Side-chain swaps in a nanobody against a Thauera head-tail connector protein

The surface that the binder covers on this head-tail connector protein from Thauera is part helix and part loop. It takes in the start of the chain, a helical face and the long loop that follows, and mixes hydrophobic side chains with charged ones. All structures and binding effects here are computed, not measured, and may be mistaken.

Target sequence: MSPSLTDLKAFLRVTHDDDDALLTRLMGSALREALAWMDDARLPAVPGPAVEVDLPEDVVQGAFLLVQADYDGDPAKREGYRKAACSLLRPYSKVL

Starting nanobody sequence: QVQLQESGGGLVQAGGSLRLSCAASERTDSIKITGWFRQGPGKEREFAAAINSSGEPPYYADSVKGRFTISRDNDKNTVYLQMNSLKPDDTAVYYCAASLDDDPYLVSFLFLYDYWGQGTQVTVSS

Predicted starting complex, target first:
Amino acid sequence: MSPSLTDLKAFLRVTHDDDDALLTRLMGSALREALAWMDDARLPAVPGPAVEVDLPEDVVQGAFLLVQADYDGDPAKREGYRKAACSLLRPYSKVL
Amino acid sequence: QVQLQESGGGLVQAGGSLRLSCAASERTDSIKITGWFRQGPGKEREFAAAINSSGEPPYYADSVKGRFTISRDNDKNTVYLQMNSLKPDDTAVYYCAASLDDDPYLVSFLFLYDYWGQGTQVTVSS
């Protein structure tokens, strides 16, 4: 799955364009964090360096939840979003 | 601060070739990967090709594999996209992008890339 900014905004229910730069940066950070937890052996094989890779839908959804945790701005909800992200990422994680 | 400038776009007949260039404003050892994205009329920006600084083989989208070749000239801080066997569907604005991170799972995602050029138009007539 190759997520777009449009997909992220739909997940967050954002209907304006004012935060596009912020959301792009948050999504980049979320994807790097998600992949830092993962075992490459549990992700789809990269069939050589010249081939585009699609991420599993759960990994993308986990990254969306990480963005939501930082974008929402409510500290009371942040840990809930991060826990939900961890649940989606856990099947791919180095740590069980 | 890295600034990217694309050049080499234009009008070409189907079956023809163009070479795009992406020049960085200054040398930076922190750039790990440089890529090309394209946006056709009414479409979302999509990945075309990328090359890392480590000498590993480049990455290509399936839609351009075998027709496009990305290469790098480190002395000129320039990345090239050689586009052969062009089709009307290749008509798009082509954007150069650069990232400080290099991850094979993220190379095709626009979110990896921190620096962007303004784009160059490529138009392929039938």

Residues are numbered sequentially along each chain, not by an antibody scheme. All swaps are in the nanobody, and each variant is compared with the parent, the best design up to that point. The starting design is the first parent, and it cannot be placed on the target with confidence.

The swap L110V, in CDR3, is predicted to be harmless but brings no gain. It shortens a hydrophobic side chain, and the nanobody's placement remains uncertain, so the parent is kept.

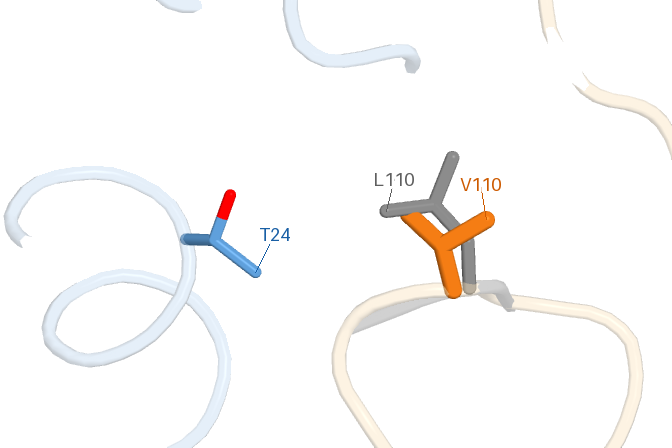
The L110V swap near target T24, with the old side chain in gray, the new one in orange and target residues in blue. The close-ups each come from a single predicted structure, whose polar contacts are dashed; the discussion ignores those that don't recur across predictions.

Combining P57W and P58V in CDR2 with F111I in CDR3 is predicted to diminish binding. Two rigid prolines and an aromatic ring are replaced, but without a reliable complex the loss cannot be traced to any contact.

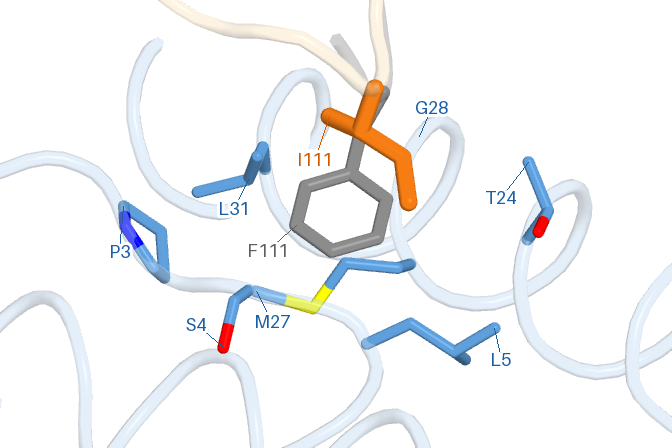
The F111I swap with target P3, L5, T24, M27 and L31.

A variant with Y59N in CDR2 and Y105L and L112M in CDR3 is expected to be a weaker binder. It gives up two tyrosine rings and, like the parent, has no well-defined position on the target.

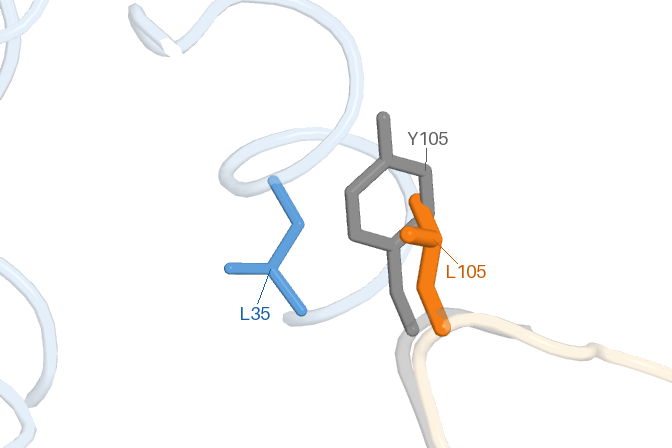
The Y105L swap near target L35, with the old binder laid onto the new pose.

On its own, Y105F is predicted to be harmful. Only a hydroxyl is removed, which suggests that this group matters, although the model is too uncertain to identify a partner for it.

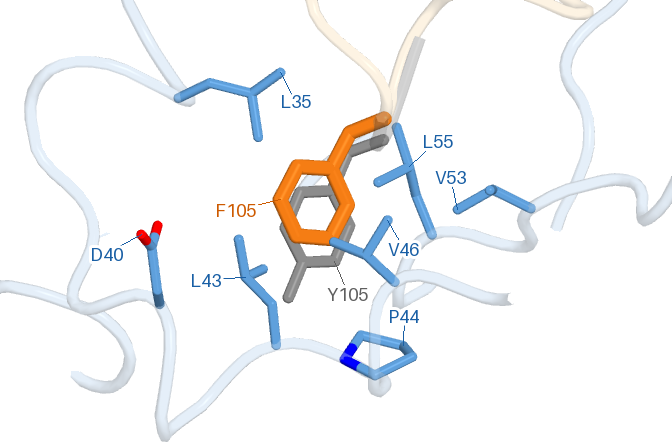
The Y105F swap with target L35, D40, L43, P44 and V53.

T28S in CDR1, together with L100R and F111E in CDR3, is predicted to diminish binding. The CDR3 swaps turn hydrophobic side chains into charged ones, but no trustworthy interface is available to explain the result.

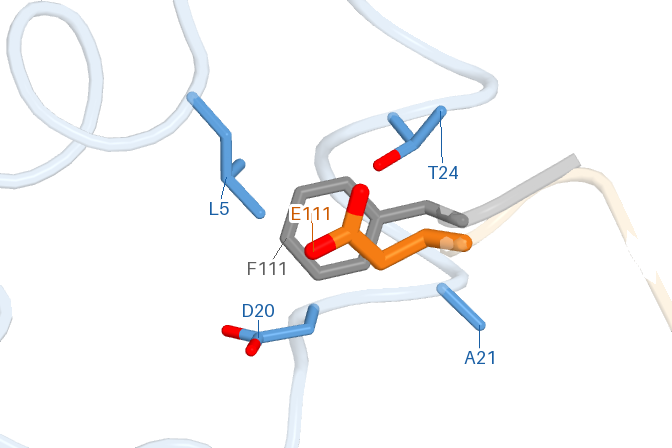
The F111E swap near target L5, D20, A21 and T24, with the old binder laid onto the new pose.

With P57N, F109Y and F111V, the nanobody is expected to be a weaker binder. It gains polar groups at 57 and 109 and loses the ring at 111. Its docking stays unresolved, and the swaps cannot be judged separately.

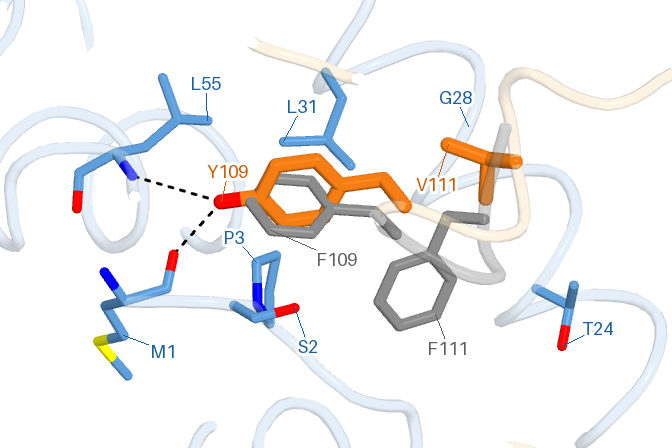
The F111V and F109Y swaps with target S2, P3, T24, L31 and L55.

The CDR3 set Y105Q, F111L and L112I is predicted to be harmful. It removes two aromatic rings from the loop, and again there are no dependable contacts to interpret.

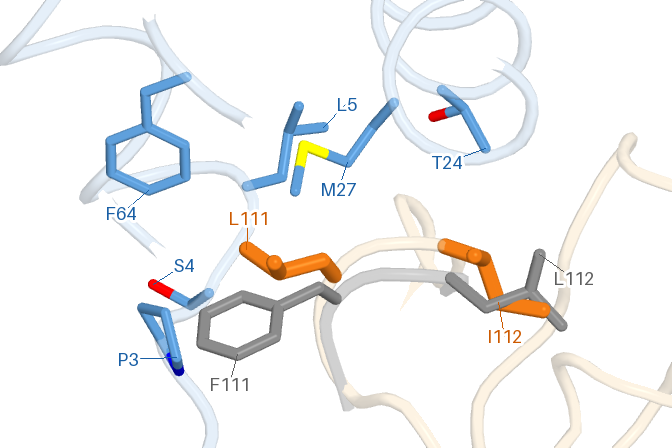
The F111L and L112I swaps near target P3, L5, T24 and M27, with the old binder laid onto the new pose.

Pairing S108Y with F111Y is predicted to leave binding about the same. This variant keeps a ring at 111 and adds one at 108 without settling onto the target. The starting design remains the parent.

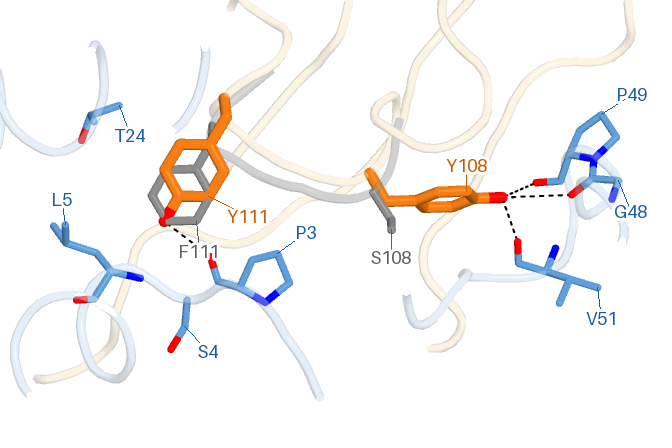
The F111Y and S108Y swaps with target P3, L5, T24, P49 and V51.

Together, P57N, D103Y and F109M are predicted to boost binding greatly. The nanobody now takes up a defined position, with N57 against target P49, Y103 against target L35, and M109 against target P3 and L31. Exchanging a charged aspartate for a ring plausibly suits a leucine neighbor, and flexible methionine can adapt to a hydrophobic surface. No swap is isolated, however, and P57N has already appeared in a losing combination. This variant becomes the parent.

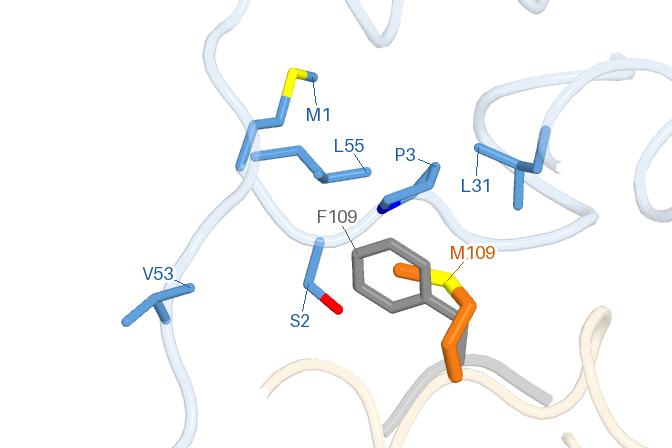
The F109M swap with target S2, P3, L31, V53 and L55.

Adding P58W, Y103F and L106Q gives what is expected to be a stronger binder. Where P58 only grazed target A50, W58 lies against target G48 and P49 and forms a backbone-to-backbone hydrogen bond with A50, using an NH that proline lacks. Nearby, binder E56 gains a hydrogen bond to the target backbone at G48, and N57 does so at V46 and G48. Q106 keeps the leucine's contacts with target L35 and L55 and adds a hydrogen bond to the backbone of target V53. F103 loses its steady contact, so that swap may simply be a passenger. All three are carried forward.

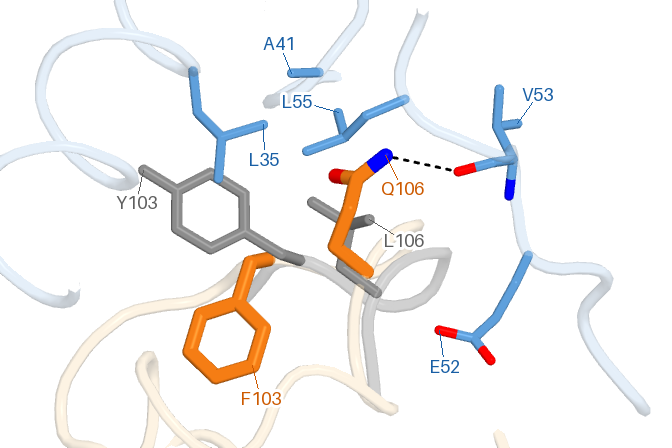
The L106Q and Y103F swaps with target L35, A41, V53 and L55.

The single CDR3 swap D114M is predicted to diminish binding sharply. D114 forms a salt bridge with target R32, whereas methionine can only rest against the arginine. The hydrogen bonds from binder E56 and N57 also disappear, and new packing by binder W58 and Y59 does not compensate. The negative charge appears to help hold the whole arrangement in place.

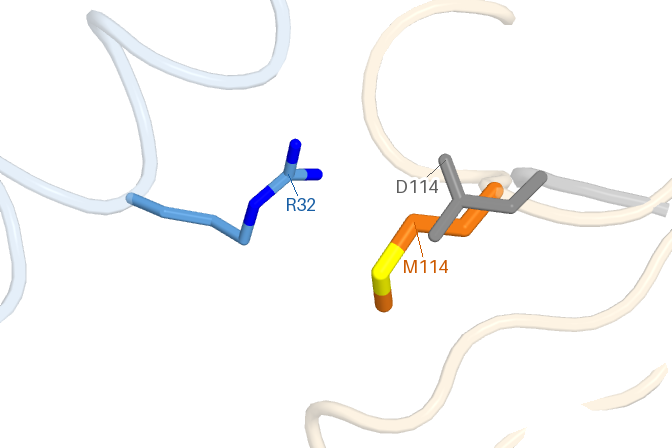
The D114M swap beside target R32.

F111E, now made alone, is predicted to be very harmful. In the parent, F111 nestles among target S4, L5, T24, M27 and L31. With glutamate there, the complex can no longer be modelled with confidence. This largely hydrophobic pocket is probably a costly place to bury a charge, and the ring looks like an anchor.

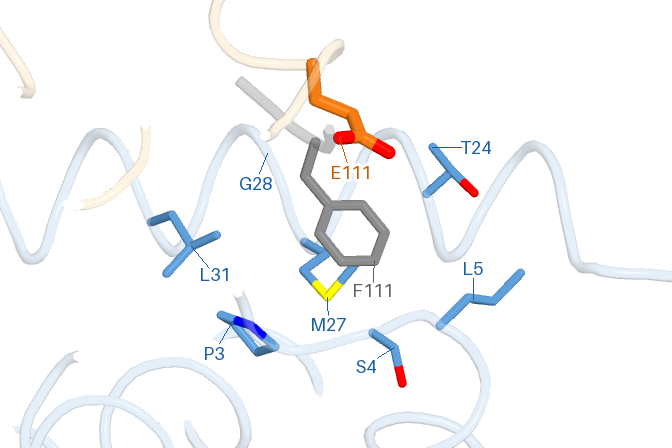
The F111E swap with target S4, L5, T24, M27 and L31.

A CDR3 variant carrying P104S, L112F and D114F is expected to be a much weaker binder. The nanobody docks differently. S104 loses the proline's contact with target A45. L112 lay against target R32 and L35, with a backbone hydrogen bond to R32, while F112 sits among target P3, L31, L35, V53 and L55. F114 abandons the R32 salt bridge for target S4, L5, T24 and M27, the pocket that binder F111 fills in the parent. The added rings find hydrophobic partners, but seemingly at the expense of a better arrangement.

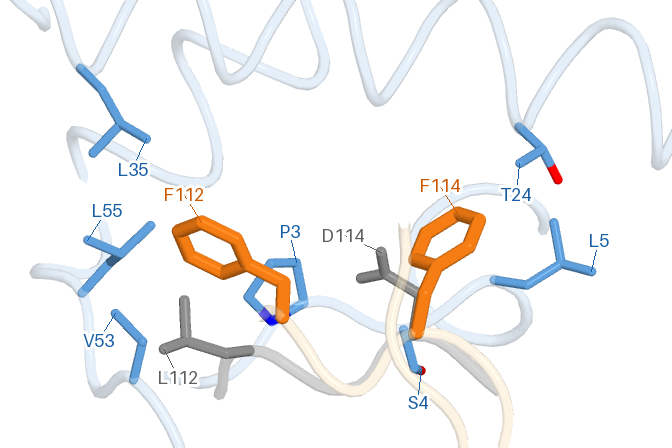
The L112F and D114F swaps with target P3, L5, T24, L35 and L55, with the old binder laid onto the new pose.

W58F with Y105M is predicted to diminish binding greatly. The smaller ring at 58 keeps no lasting contact, and binder N57 loses its hydrogen bond to target G48. Y105 lay against target A41 and V53 and hydrogen-bonded to the target backbone at L43, P44 and V53, whereas M105 merely touches target L43. Both swaps loosen the hold on the long loop, so the cost cannot be divided between them. The loss at 105 fits the earlier hint that the tyrosine hydroxyl is useful.

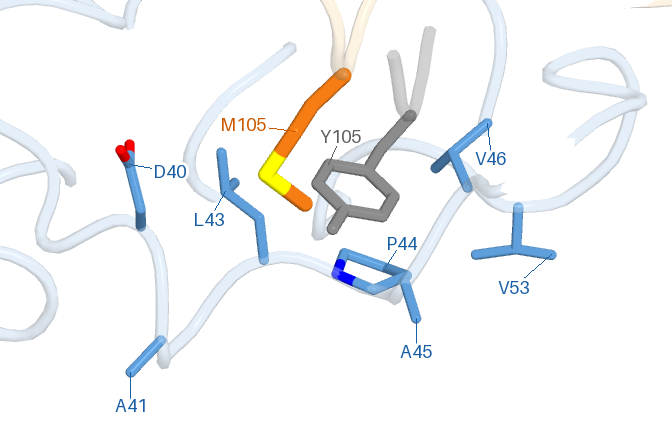
The Y105M swap with target A41, L43, P44 and V53.

S108H, in CDR3, is predicted to be helpful. Serine hydrogen-bonds to target E52, while histidine lies against E52 and reaches target D54 for a hydrogen bond. Binder V107 loses its backbone bond to E52, but binder F47, Y59 and D102 gain contacts with target E52, V51 and R42, respectively. A compact ring that can donate a hydrogen bond seems to suit this acidic stretch. This variant is the new parent.

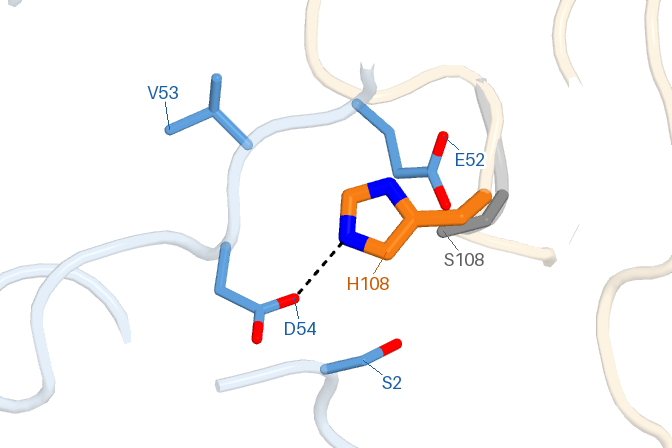
The S108H swap with target E52, V53 and D54.

The pair Q106W and H108Y is predicted to be very harmful. W106 retains the glutamine's contacts and extends to target M38 and A41. Y108 leaves target E52 and D54, lying instead against target S2 and V53 and hydrogen-bonding to the backbone of target V53 and L55. The contacts just gained by binder F47, Y59 and D102 vanish. The bulkier rings may displace the loop, though the local contacts alone do not explain so large a drop.

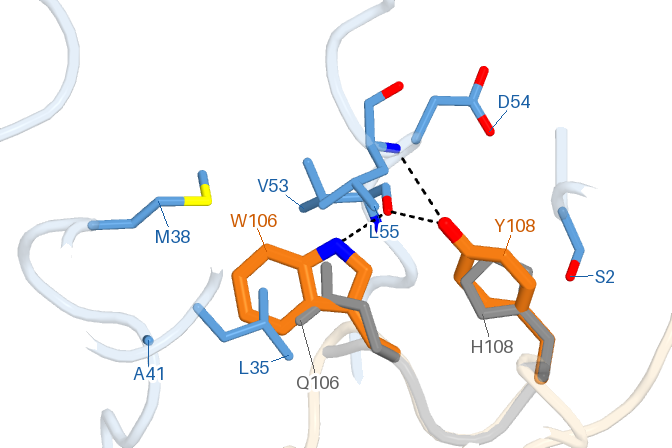
The Q106W and H108Y swaps with target S2, L35, M38, V53, D54 and L55.

With D101T and P104L in CDR3, the nanobody is expected to be a far weaker binder. D101 forms salt bridges with target R32 and R42, and neutral threonine keeps only a hydrogen bond to R32. P104 rests against target R42, while leucine just brushes target L43 and A45. Binder D102 and Y105 also lose hydrogen bonds, to target R42 and P44, despite some new contacts elsewhere. The missing charge is a likely cause, and losing proline's rigidity may contribute.

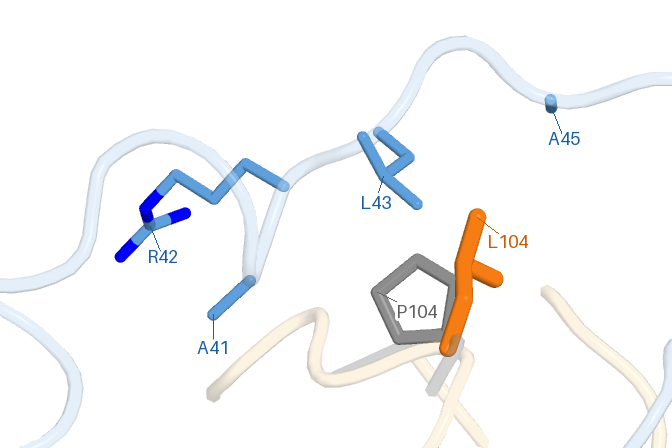
The P104L swap with target A41, R42, L43 and A45.

F103Y and M109Y together are predicted to boost binding. F103 hardly reaches target R42, but the restored tyrosine lies against target L35, A41 and R42 and hydrogen-bonds to R42. Y109 keeps the methionine's contacts with target S2, P3, L31 and L55 and adds a hydrogen bond to the backbone of L55. These gains appear to outweigh contacts lost by binder F47, D102 and Q106, although neither swap is tested alone. Y109 was part of an early losing variant that also lacked F111, so its value may depend on its neighbors. Both swaps pass into the parent.

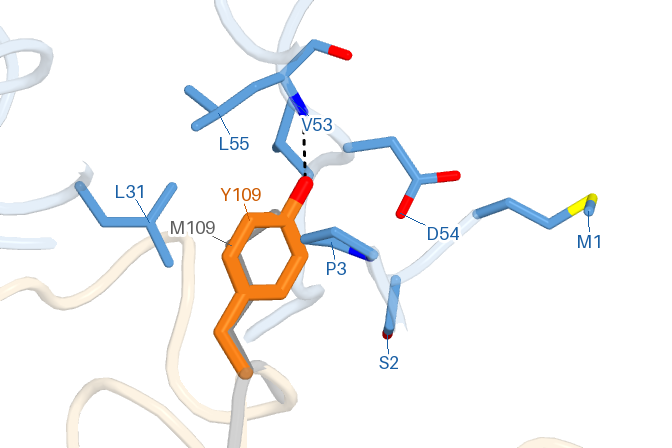
The M109Y swap with target S2, P3, L31 and L55.

The CDR2 swap W58T is predicted to diminish binding. Threonine makes only glancing contact with target A50, losing the tryptophan's packing against target G48 and P49 and its backbone bond to A50. The hydrogen bonds from binder E56 and N57 go too. Threonine also has a backbone NH, so the absence of proline is apparently not enough, and the large ring probably steadies this segment. The parent is kept.

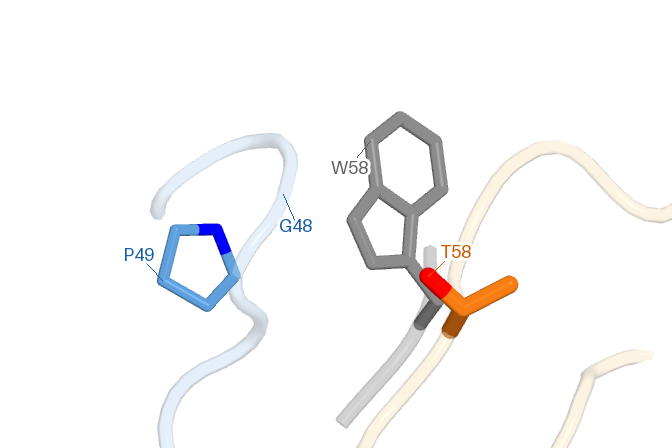
The W58T swap with target G48 and P49.

The best design overall is the variant that introduced F103Y and M109Y. It differs from the start by P57N, P58W, D103Y, L106Q, S108H and F109Y, has a confidently modelled interface, and is expected to be a much stronger binder.

Final nanobody sequence: QVQLQESGGGLVQAGGSLRLSCAASERTDSIKITGWFRQGPGKEREFAAAINSSGENWYYADSVKGRFTISRDNDKNTVYLQMNSLKPDDTAVYYCAASLDDYPYQVHYLFLYDYWGQGTQVTVSS

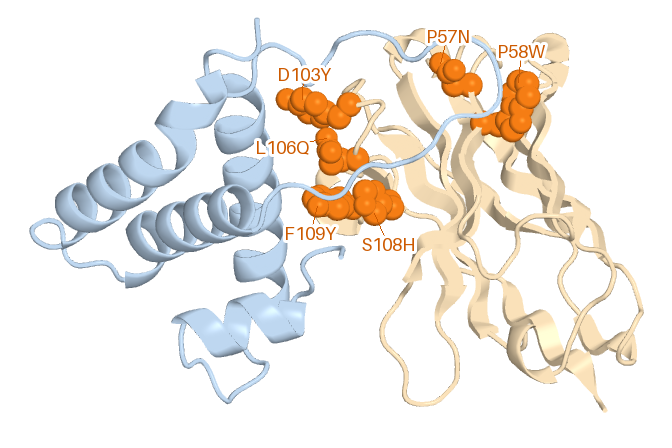
The whole final complex, with the target in pale blue, the binder in pale orange and side chains that differ from the start as orange spheres.

On the helical part of this target, the predictions favor hydrophobic packing beside paired charges. Binder F111 fills the pocket around target L5, T24, M27 and L31, L112 covers target L31 and L35, and aspartates at 101 and 114 meet target R32, with D101 also reaching R42. Along the long loop, they favor side chains that both pack and hydrogen-bond: tyrosines at 103, 105 and 109, glutamine at 106, and histidine at 108 beside target E52 and D54. In CDR2, they favor a large ring at 58 over target G48 and P49, with N57 bonding to the neighboring target backbone. The evidence is most direct for 58, 108, 111 and 114, each swapped alone in a well-defined complex. The predictions argue against a charge at 111, neutralizing the aspartates, shrinking W58 or replacing Y105, and against combinations that crowd bulkier rings into 106 and 108 or 112 and 114.